# Minibinder substitutions against nucleoid-associated protein GXZ34_04085

Target, bacterial nucleoid-associated protein GXZ34_04085: MVKIYLGTPYKLRRNNMDINNLVKQAQKMQQELEKKQKELAATEFFFESNGGAIKINMLGNKRITSIKIDEELIDPSDKEILQDLLMVAINDAINSIDEEASKILEYAGGKMNIPGLF

Starting binder: SREMTEEERERERREALEEAKEKLEEMIETVEERIKKMEKKKNGGFGTDFQLVFLKALLAILKKLLEQVKELEAE

Backbone model:
């Protein structure tokens, strides 16, 4: 029953206050998204892979600020293994940050709580 | 007591819809301009890609809201 109401446009409650509230909520959501995007972009995330032998610090805007590699992984005769491990670690970190961005967008979409419009 | 006529209620509704449409169009235009500038200025930058995701999501929401206002206006 409740799910049926959430997806239905509500024609019977279209008055001036509902319409004006829609614009105000859109403006507020835009401000909140800008704020959350800037906060995420400046947040430093810490990632470990390969048992902690590779440690990556990355900002939410995906800028890498630190890479630390255990000396045991540094073998001049087999650099391809280190290259592969770094590639996986960096891509995993990027995917994790993309998930955080998606959570922010889902939260903002849920905060658009306008009766009769969603 | 003062009673609003049906014509007065309809005029106020049309004015509110027109104002909402104008404000949403202004917001959309601003977001579209920011997207165009970012896409034109930087290719492949992580900072640019990150901001674009948020701007494009915002644009999609605003356009959906504008469509809803236009549907109400057409009634």
């Amino acid at each position: 029953m409740v799910k049926i109401y959430l997806g239905t446009p509500y024609k019977l409650r279209r008055n001036n206050m509902d319409i004006n509230n829609l614009v105000k909520q859109a403006q507020k959501m835009q401000q909140e998204l800008e704020k959350k995007q800037k906060e995420l972009a400046a947040t430093e995330f810490f990632f470990e892979s390969n048992g902690g032998a590779i440690k990556i610090n990355m900002l939410g805007n995906k800028r890498i600020t630190s890479i630390k590699i255990d000396e045991e992984l540094i073998d001049p005769s087999d650099k391809e293994i280190l290259q592969d491990l770094l590639m996986v670690a960096i891509n995993d970190a990027i995917n994790s940050i993309d998930e955080e961005a998606s959570k922010i967008l889902e939260y903002a979409g849920g905060k658009m709580n306008i009766p009769g419009l969603f | 007591s003062r009673e609003m006529t049906e014509e007065e209620r309809e005029r106020e509704r049309r004015e509110a819809l027109e104002e909402a449409k104008e404000k949403l169009e202004e917001m959309i235009e601003t977001v579209e301009e920011r997207i165009k500038k970012m896409e034109k200025k930087k290719n492949g930058g992580f900072g640019t890609d990150f901001q674009l995701v948020f701007l494009k999501a915002l644009l999609a929401i605003l356009k959906k809201l504008l469509e809803q206002v236009k549907e109400l206006e057409a009634e």

All structures and binding effects described here are computed predictions, not laboratory measurements.

## F54G/A57L/Q68F/L72Y

The predicted effect of F54G/A57L/Q68F/L72Y is strongly negative, so the starting binder remains the working design. In its second helix, F54 packs against target Q37, A101, I104 and L105, and A57 against L105, while Q68 and L72 have no stable partners. The mutant cannot be placed reliably on the target. Glycine removes a large hydrophobic side chain and tends to destabilize helices, making F54G a plausible but unproven cause.

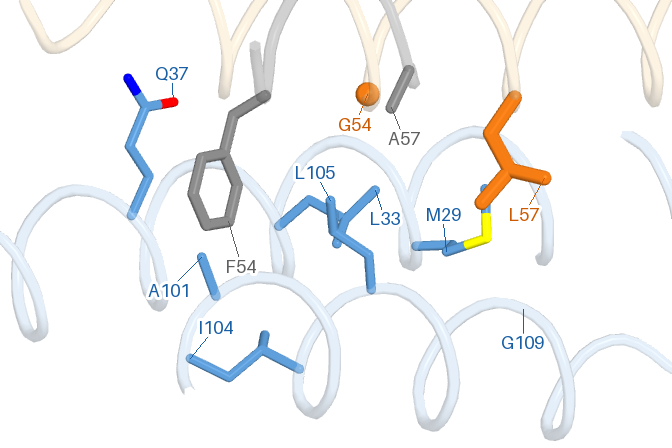
F54G and A57L near target Q37, A101, I104 and L105, with old side chains gray, new ones orange and target residues blue. These views use one predicted model apiece and draw its polar contacts as dashes; a bond that most other predictions lack is treated as absent in the text.

## R34L/F50M/Q51R/K64N

R34L/F50M/Q51R/K64N has a large negative predicted effect and is dropped. Binder R34, in the first helix, forms a salt bridge with target E34, and binder F50 lies against target Q37, L40, A41, G60 and N61. Binder Q51 only grazes the target, and K64 has no lasting contact. Losing both the charge pair and the ring may matter, but the mutant has no dependable pose to show it.

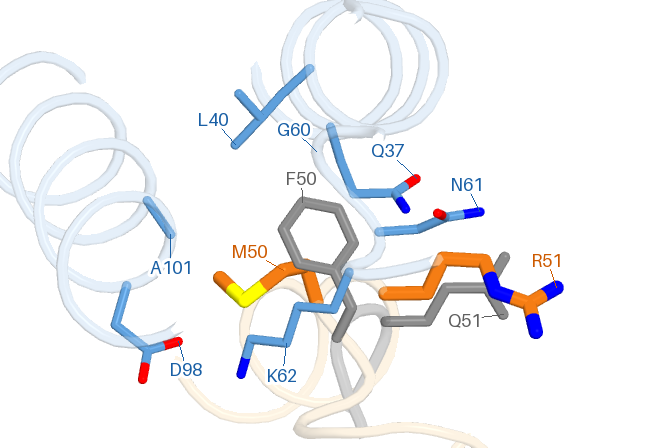
F50M and Q51R, overlaid on the earlier pose, near target Q37, L40, G60 and N61.

## R34I/L58D/L65F/E75R

For R34I/L58D/L65F/E75R the predicted effect is neutral, and the working design stays. Binder I34 gives up the salt bridge, which suggests that it is dispensable here. Binder L58 packs against target Q30 and L33, whereas D58 hydrogen-bonds to Q30 and loses L33. Binder F65 keeps target L22 and A26, trading M112 for Q25 and M29. Binder position 75 stays free. Gains and losses may cancel.

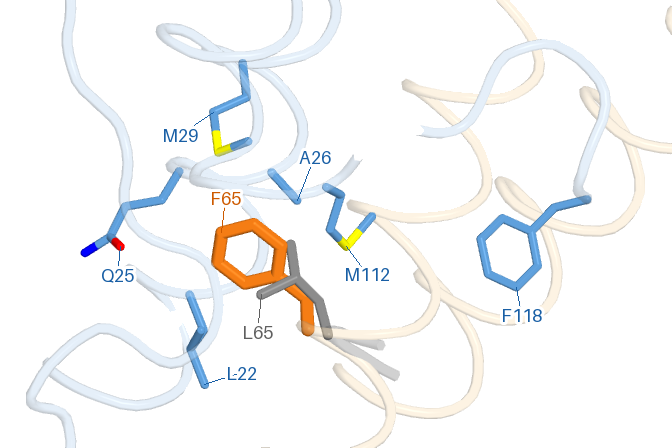
L65F beside target L22, Q25, A26 and M29.

## F50L/F54L

F50L/F54L is rejected, with a strongly negative predicted effect. The binder's two rings cover the target surface around Q37, L40, I104 and L105, and with leucines in their place no reliable pose emerges. Hydrophobic character alone therefore seems insufficient: at least one position probably needs a particular size or shape.

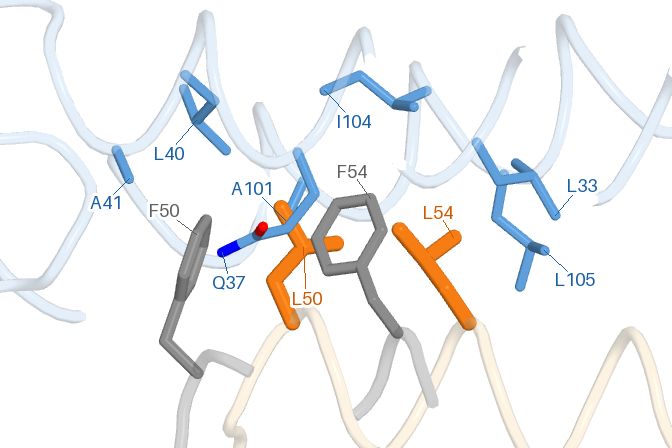
F50L and F54L near target Q37, L40, I104 and L105.

## F50I/L58Y/L62Y/L72M

The predicted effect of F50I/L58Y/L62Y/L72M is strongly positive, and this mutant becomes the working design. Binder Y58 keeps the leucine's contacts with target Q30 and L33 and extends to E34. Binder L62 only brushes target A26, but Y62 packs against A26 and Q30 and hydrogen-bonds to Q30. Tyrosine plausibly suits this partly polar helix face because it offers both a broad ring and a hydroxyl.

Binder M72 reaches target N15 and I19, where L72 had no stable partner, and I50 leaves the former F50 contacts for target K62. The whole pose shifts as well, so no single substitution can take the credit.

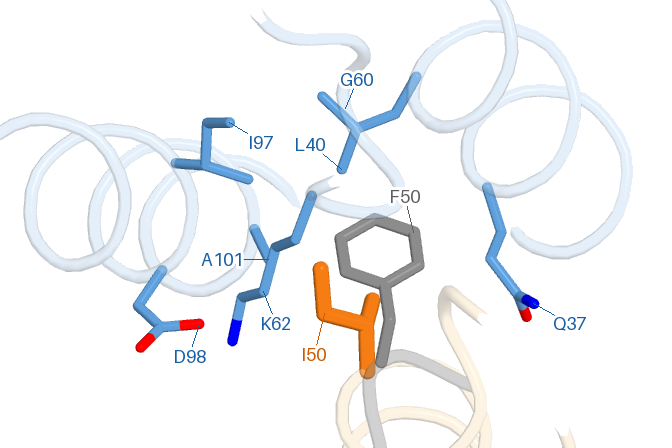
F50I near target Q37, L40, G60 and K62.

## R9Q/L65A

R9Q/L65A has a positive predicted effect, and both substitutions are carried forward. Binder position 9 has no stable target contact before or after. Binder L65 packs against target L22, V23 and I114, while A65 retains only L22. Elsewhere, binder E10 gains a salt bridge to target R13. A small, helix-favoring alanine may let the helices settle together, but the contacts do not clearly explain the gain.

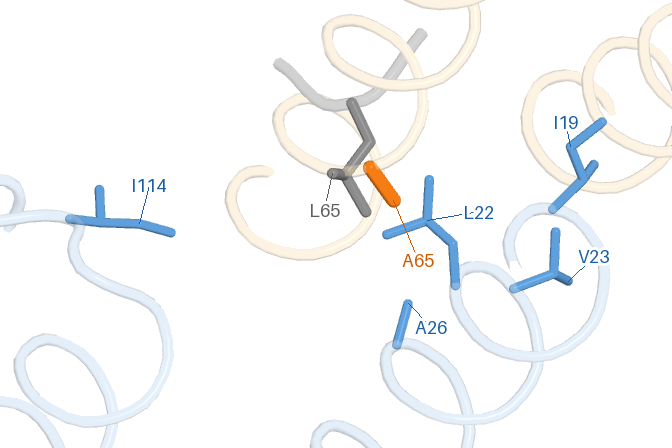
L65A near target L22, V23 and I114.

## E10D/E12Y/M27Y/Y62T

With E10D/E12Y/M27Y/Y62T, the predicted effect is strongly negative and nothing is kept. In the binder's first helix, D10 loses the salt bridge, Y12 packs against target L12 and N16, and Y27 adds a hydrogen bond to methionine's existing partner, target Q27. In the second helix, T62 loses the tyrosine's contacts with target A26 and Q30. Threonine has a hydroxyl but little reach, and that loss may outweigh the additions.

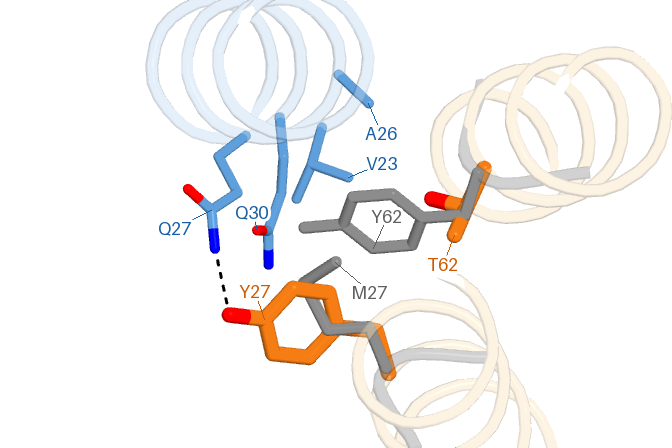
Y62T and M27Y near target A26, Q27 and Q30.

## R13N/I50N/K64Q/Q68R

R13N/I50N/K64Q/Q68R is set aside because its predicted effect is negative. Binder N13 keeps the arginine's hydrogen bond to the backbone of target R14 and adds one to that of N16. However, binder N50 only skims the target where I50 packed against K62, and Q64 exchanges target I114 for F118. Binder R68 still meets target L22 but brings a positive charge near R14. Looser packing and repulsion could both contribute.

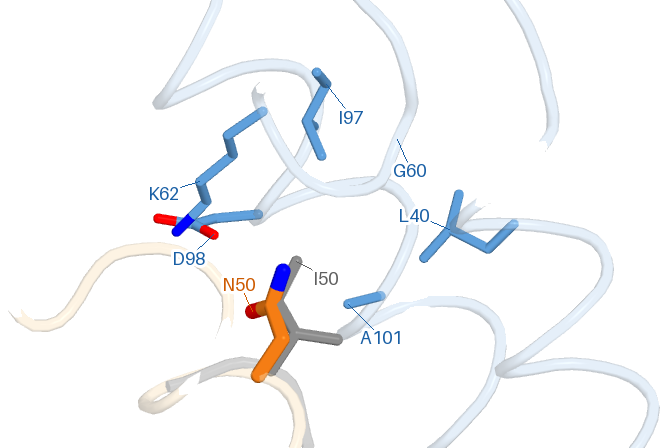
I50N near target G60, K62, I97 and A101.

## E10Q/L24P/E71D/E75Y

The predicted effect is negative for E10Q/L24P/E71D/E75Y, leaving the working design unchanged. Binder E75, at the C-terminus, packs against target R13 and forms a salt bridge and a hydrogen bond with R14, all of which Y75 loses. Binder Q10 loses its salt bridge, and D71 a faint contact with target R14. Binder P24 still touches target V23, though proline may distort the first helix. Removing acids beside the target's arginines is another possible cost.

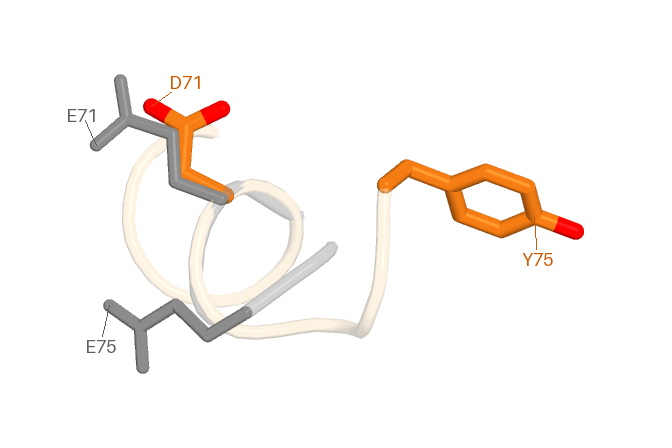
E75Y and E71D, with the old binder overlaid on the new pose and no target residue close enough to draw.

## R13D/A20L/F54L/E75Q

R13D/A20L/F54L/E75Q gives a large negative predicted effect and is discarded. Binder R13 and E75 hold the target's R13–R14 loop, A20 lies lightly against target I19 and V23, and F54 packs against Q37, I104 and L105. The mutant yields no trustworthy pose, so the cause is uncertain, although F54 is again among the residues replaced.

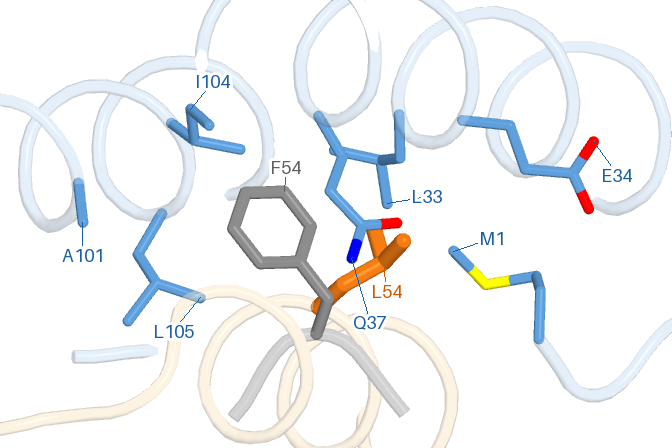
F54L near target Q37, I104 and L105.

## V53A/K64A

V53A/K64A is neutral in its predicted effect and is not adopted. Binder A53 barely reaches target L105, against which valine packed, while A64 preserves the lysine's contact with target I114. Neither larger side chain seems essential. The salt bridge from binder E10 to target R13 also disappears without evident cost.

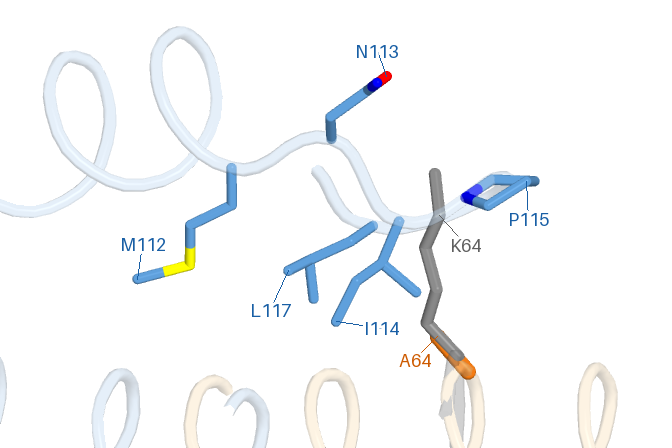
K64A near target M112, I114 and L117.

## E10R/V53I/A57I/E75A

For E10R/V53I/A57I/E75A the predicted effect is negative, so the working design stands. Binder I57 packs against target L105 and F118, where alanine made only light contact, but I53 eases away from L105. Binder R10 and A75 lose the glutamates' salt bridges to target R13 and R14. The added bulk apparently fails to compensate for a looser hold on this basic loop.

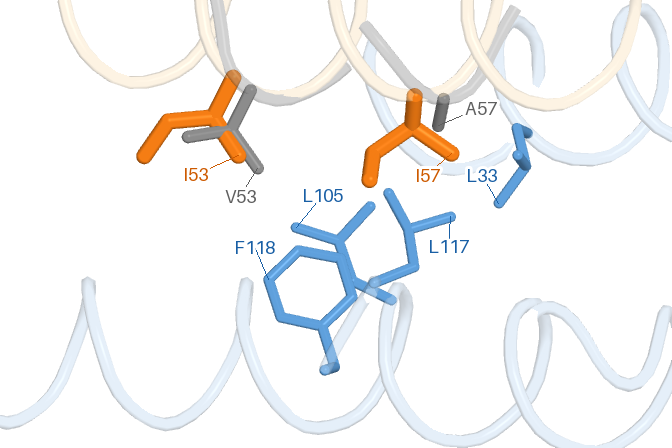
A57I and V53I near target L33, L105 and F118.

## M27L/Q68K

The predicted effect of M27L/Q68K is negligible, and neither substitution is retained. Binder L27 packs against target Q27 as methionine did, and K68 takes over the glutamine's contact with target L22. Each replacement probably supplies enough aliphatic surface to do the same job.

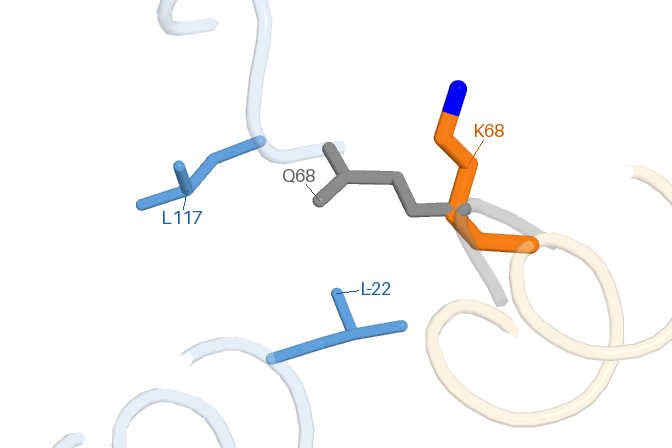
Q68K near target L22 and L117.

## E10D/L17Q/F46D/F54H

E10D/L17Q/F46D/F54H is dropped, its predicted effect being strongly negative. Binder D10 loses the salt bridge, and Q17 keeps the leucine's contact with target I19. In the loop between the binder's helices, D46 loses the phenylalanine's packing against target N61 and R63. Binder H54 retains target Q37, I104 and L105 and adds a hydrogen bond to Q37. A smaller, more polar ring may suit this largely greasy patch poorly, though the lost loop contacts could matter as much.

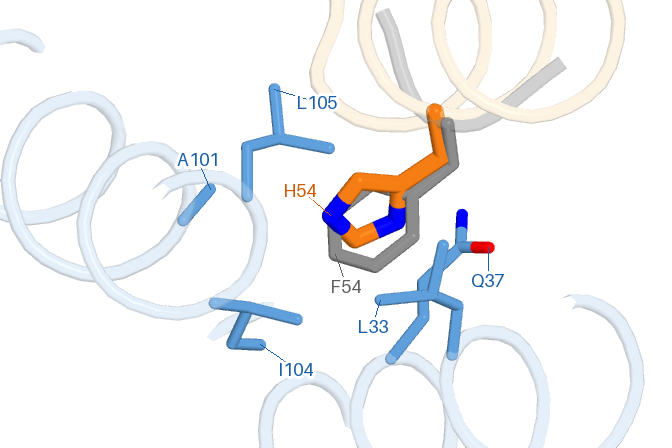
F54H beside target Q37, I104 and L105.

## Q68K/E71A

Q68K/E71A has essentially no predicted effect, and the working design is kept. Binder K68 again packs against target L22, and A71 gives up only the glutamate's marginal contact with target R14. Both positions appear tolerant.

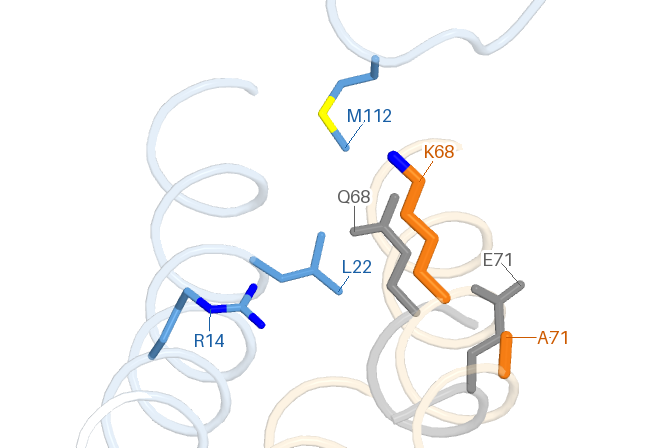
Q68K and E71A near target R14, L22 and M112.

## F54L/Y58H/Y62T/E71Q

F54L/Y58H/Y62T/E71Q brings a large negative predicted effect and is rejected. Binder L54 loses target I104, H58 keeps Q30 but loses L33 and E34, and T62 merely grazes A26, with no hydrogen bond to Q30. Binder Q71 loses a faint contact, and the loop at binder F46 and G47 releases target N61. Shrinking the aromatic face of the second helix probably explains much of the decline.

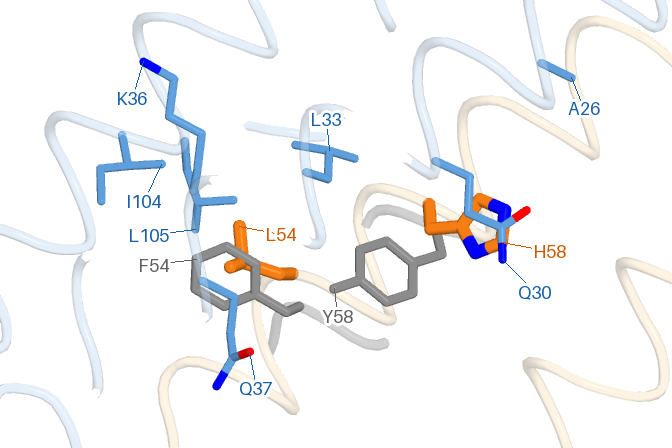
F54L and Y58H near target Q30, L33, Q37 and I104.

## R9Q/F50I/L58Y/L62Y/L65A/L72M

The best design combines R9Q/F50I/L58Y/L62Y/L65A/L72M. Its predicted effect relative to the start is strongly positive, and its interface is modelled with confidence.

Final binder: SREMTEEEQERERREALEEAKEKLEEMIETVEERIKKMEKKKNGGFGTDIQLVFLKAYLAIYKKALEQVKEMEAE

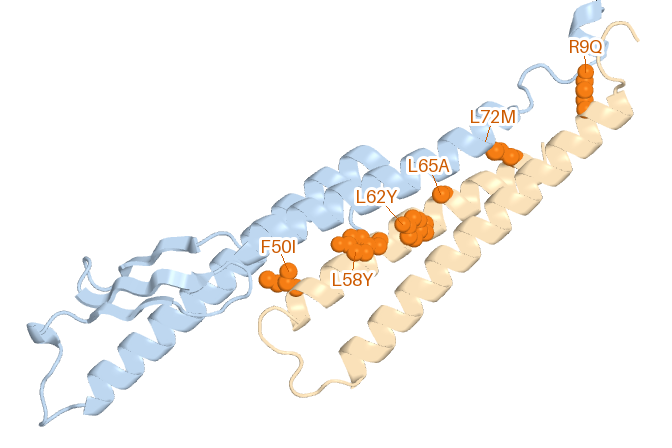
The final complex, with the target pale blue, the binder pale orange and side chains that differ from the start as orange spheres.

The predictions favor a binder whose second helix presents large aromatic side chains: F54 against target Q37, I104 and L105, Y58 against Q30, L33 and E34, and Y62 against A26 with a hydrogen bond to Q30. Around these, they favor nonpolar binder residues: I50 at target K62, a small A65 at L22, and M72 near I19. At the ends of the interface, binder F46 rests on target N61 and R63, and the acidic E75 pairs with target R14. Binder positions 27, 53, 64, 68 and 71 tolerate some variation, and the E10 salt bridge appears optional.

The changes to avoid are replacing F54, shortening Y62, removing the E75 charge once it engages the target, and putting proline in the first helix. Each occurs only in mutants with negative predicted effects, but always alongside other substitutions, so their individual costs remain inferred.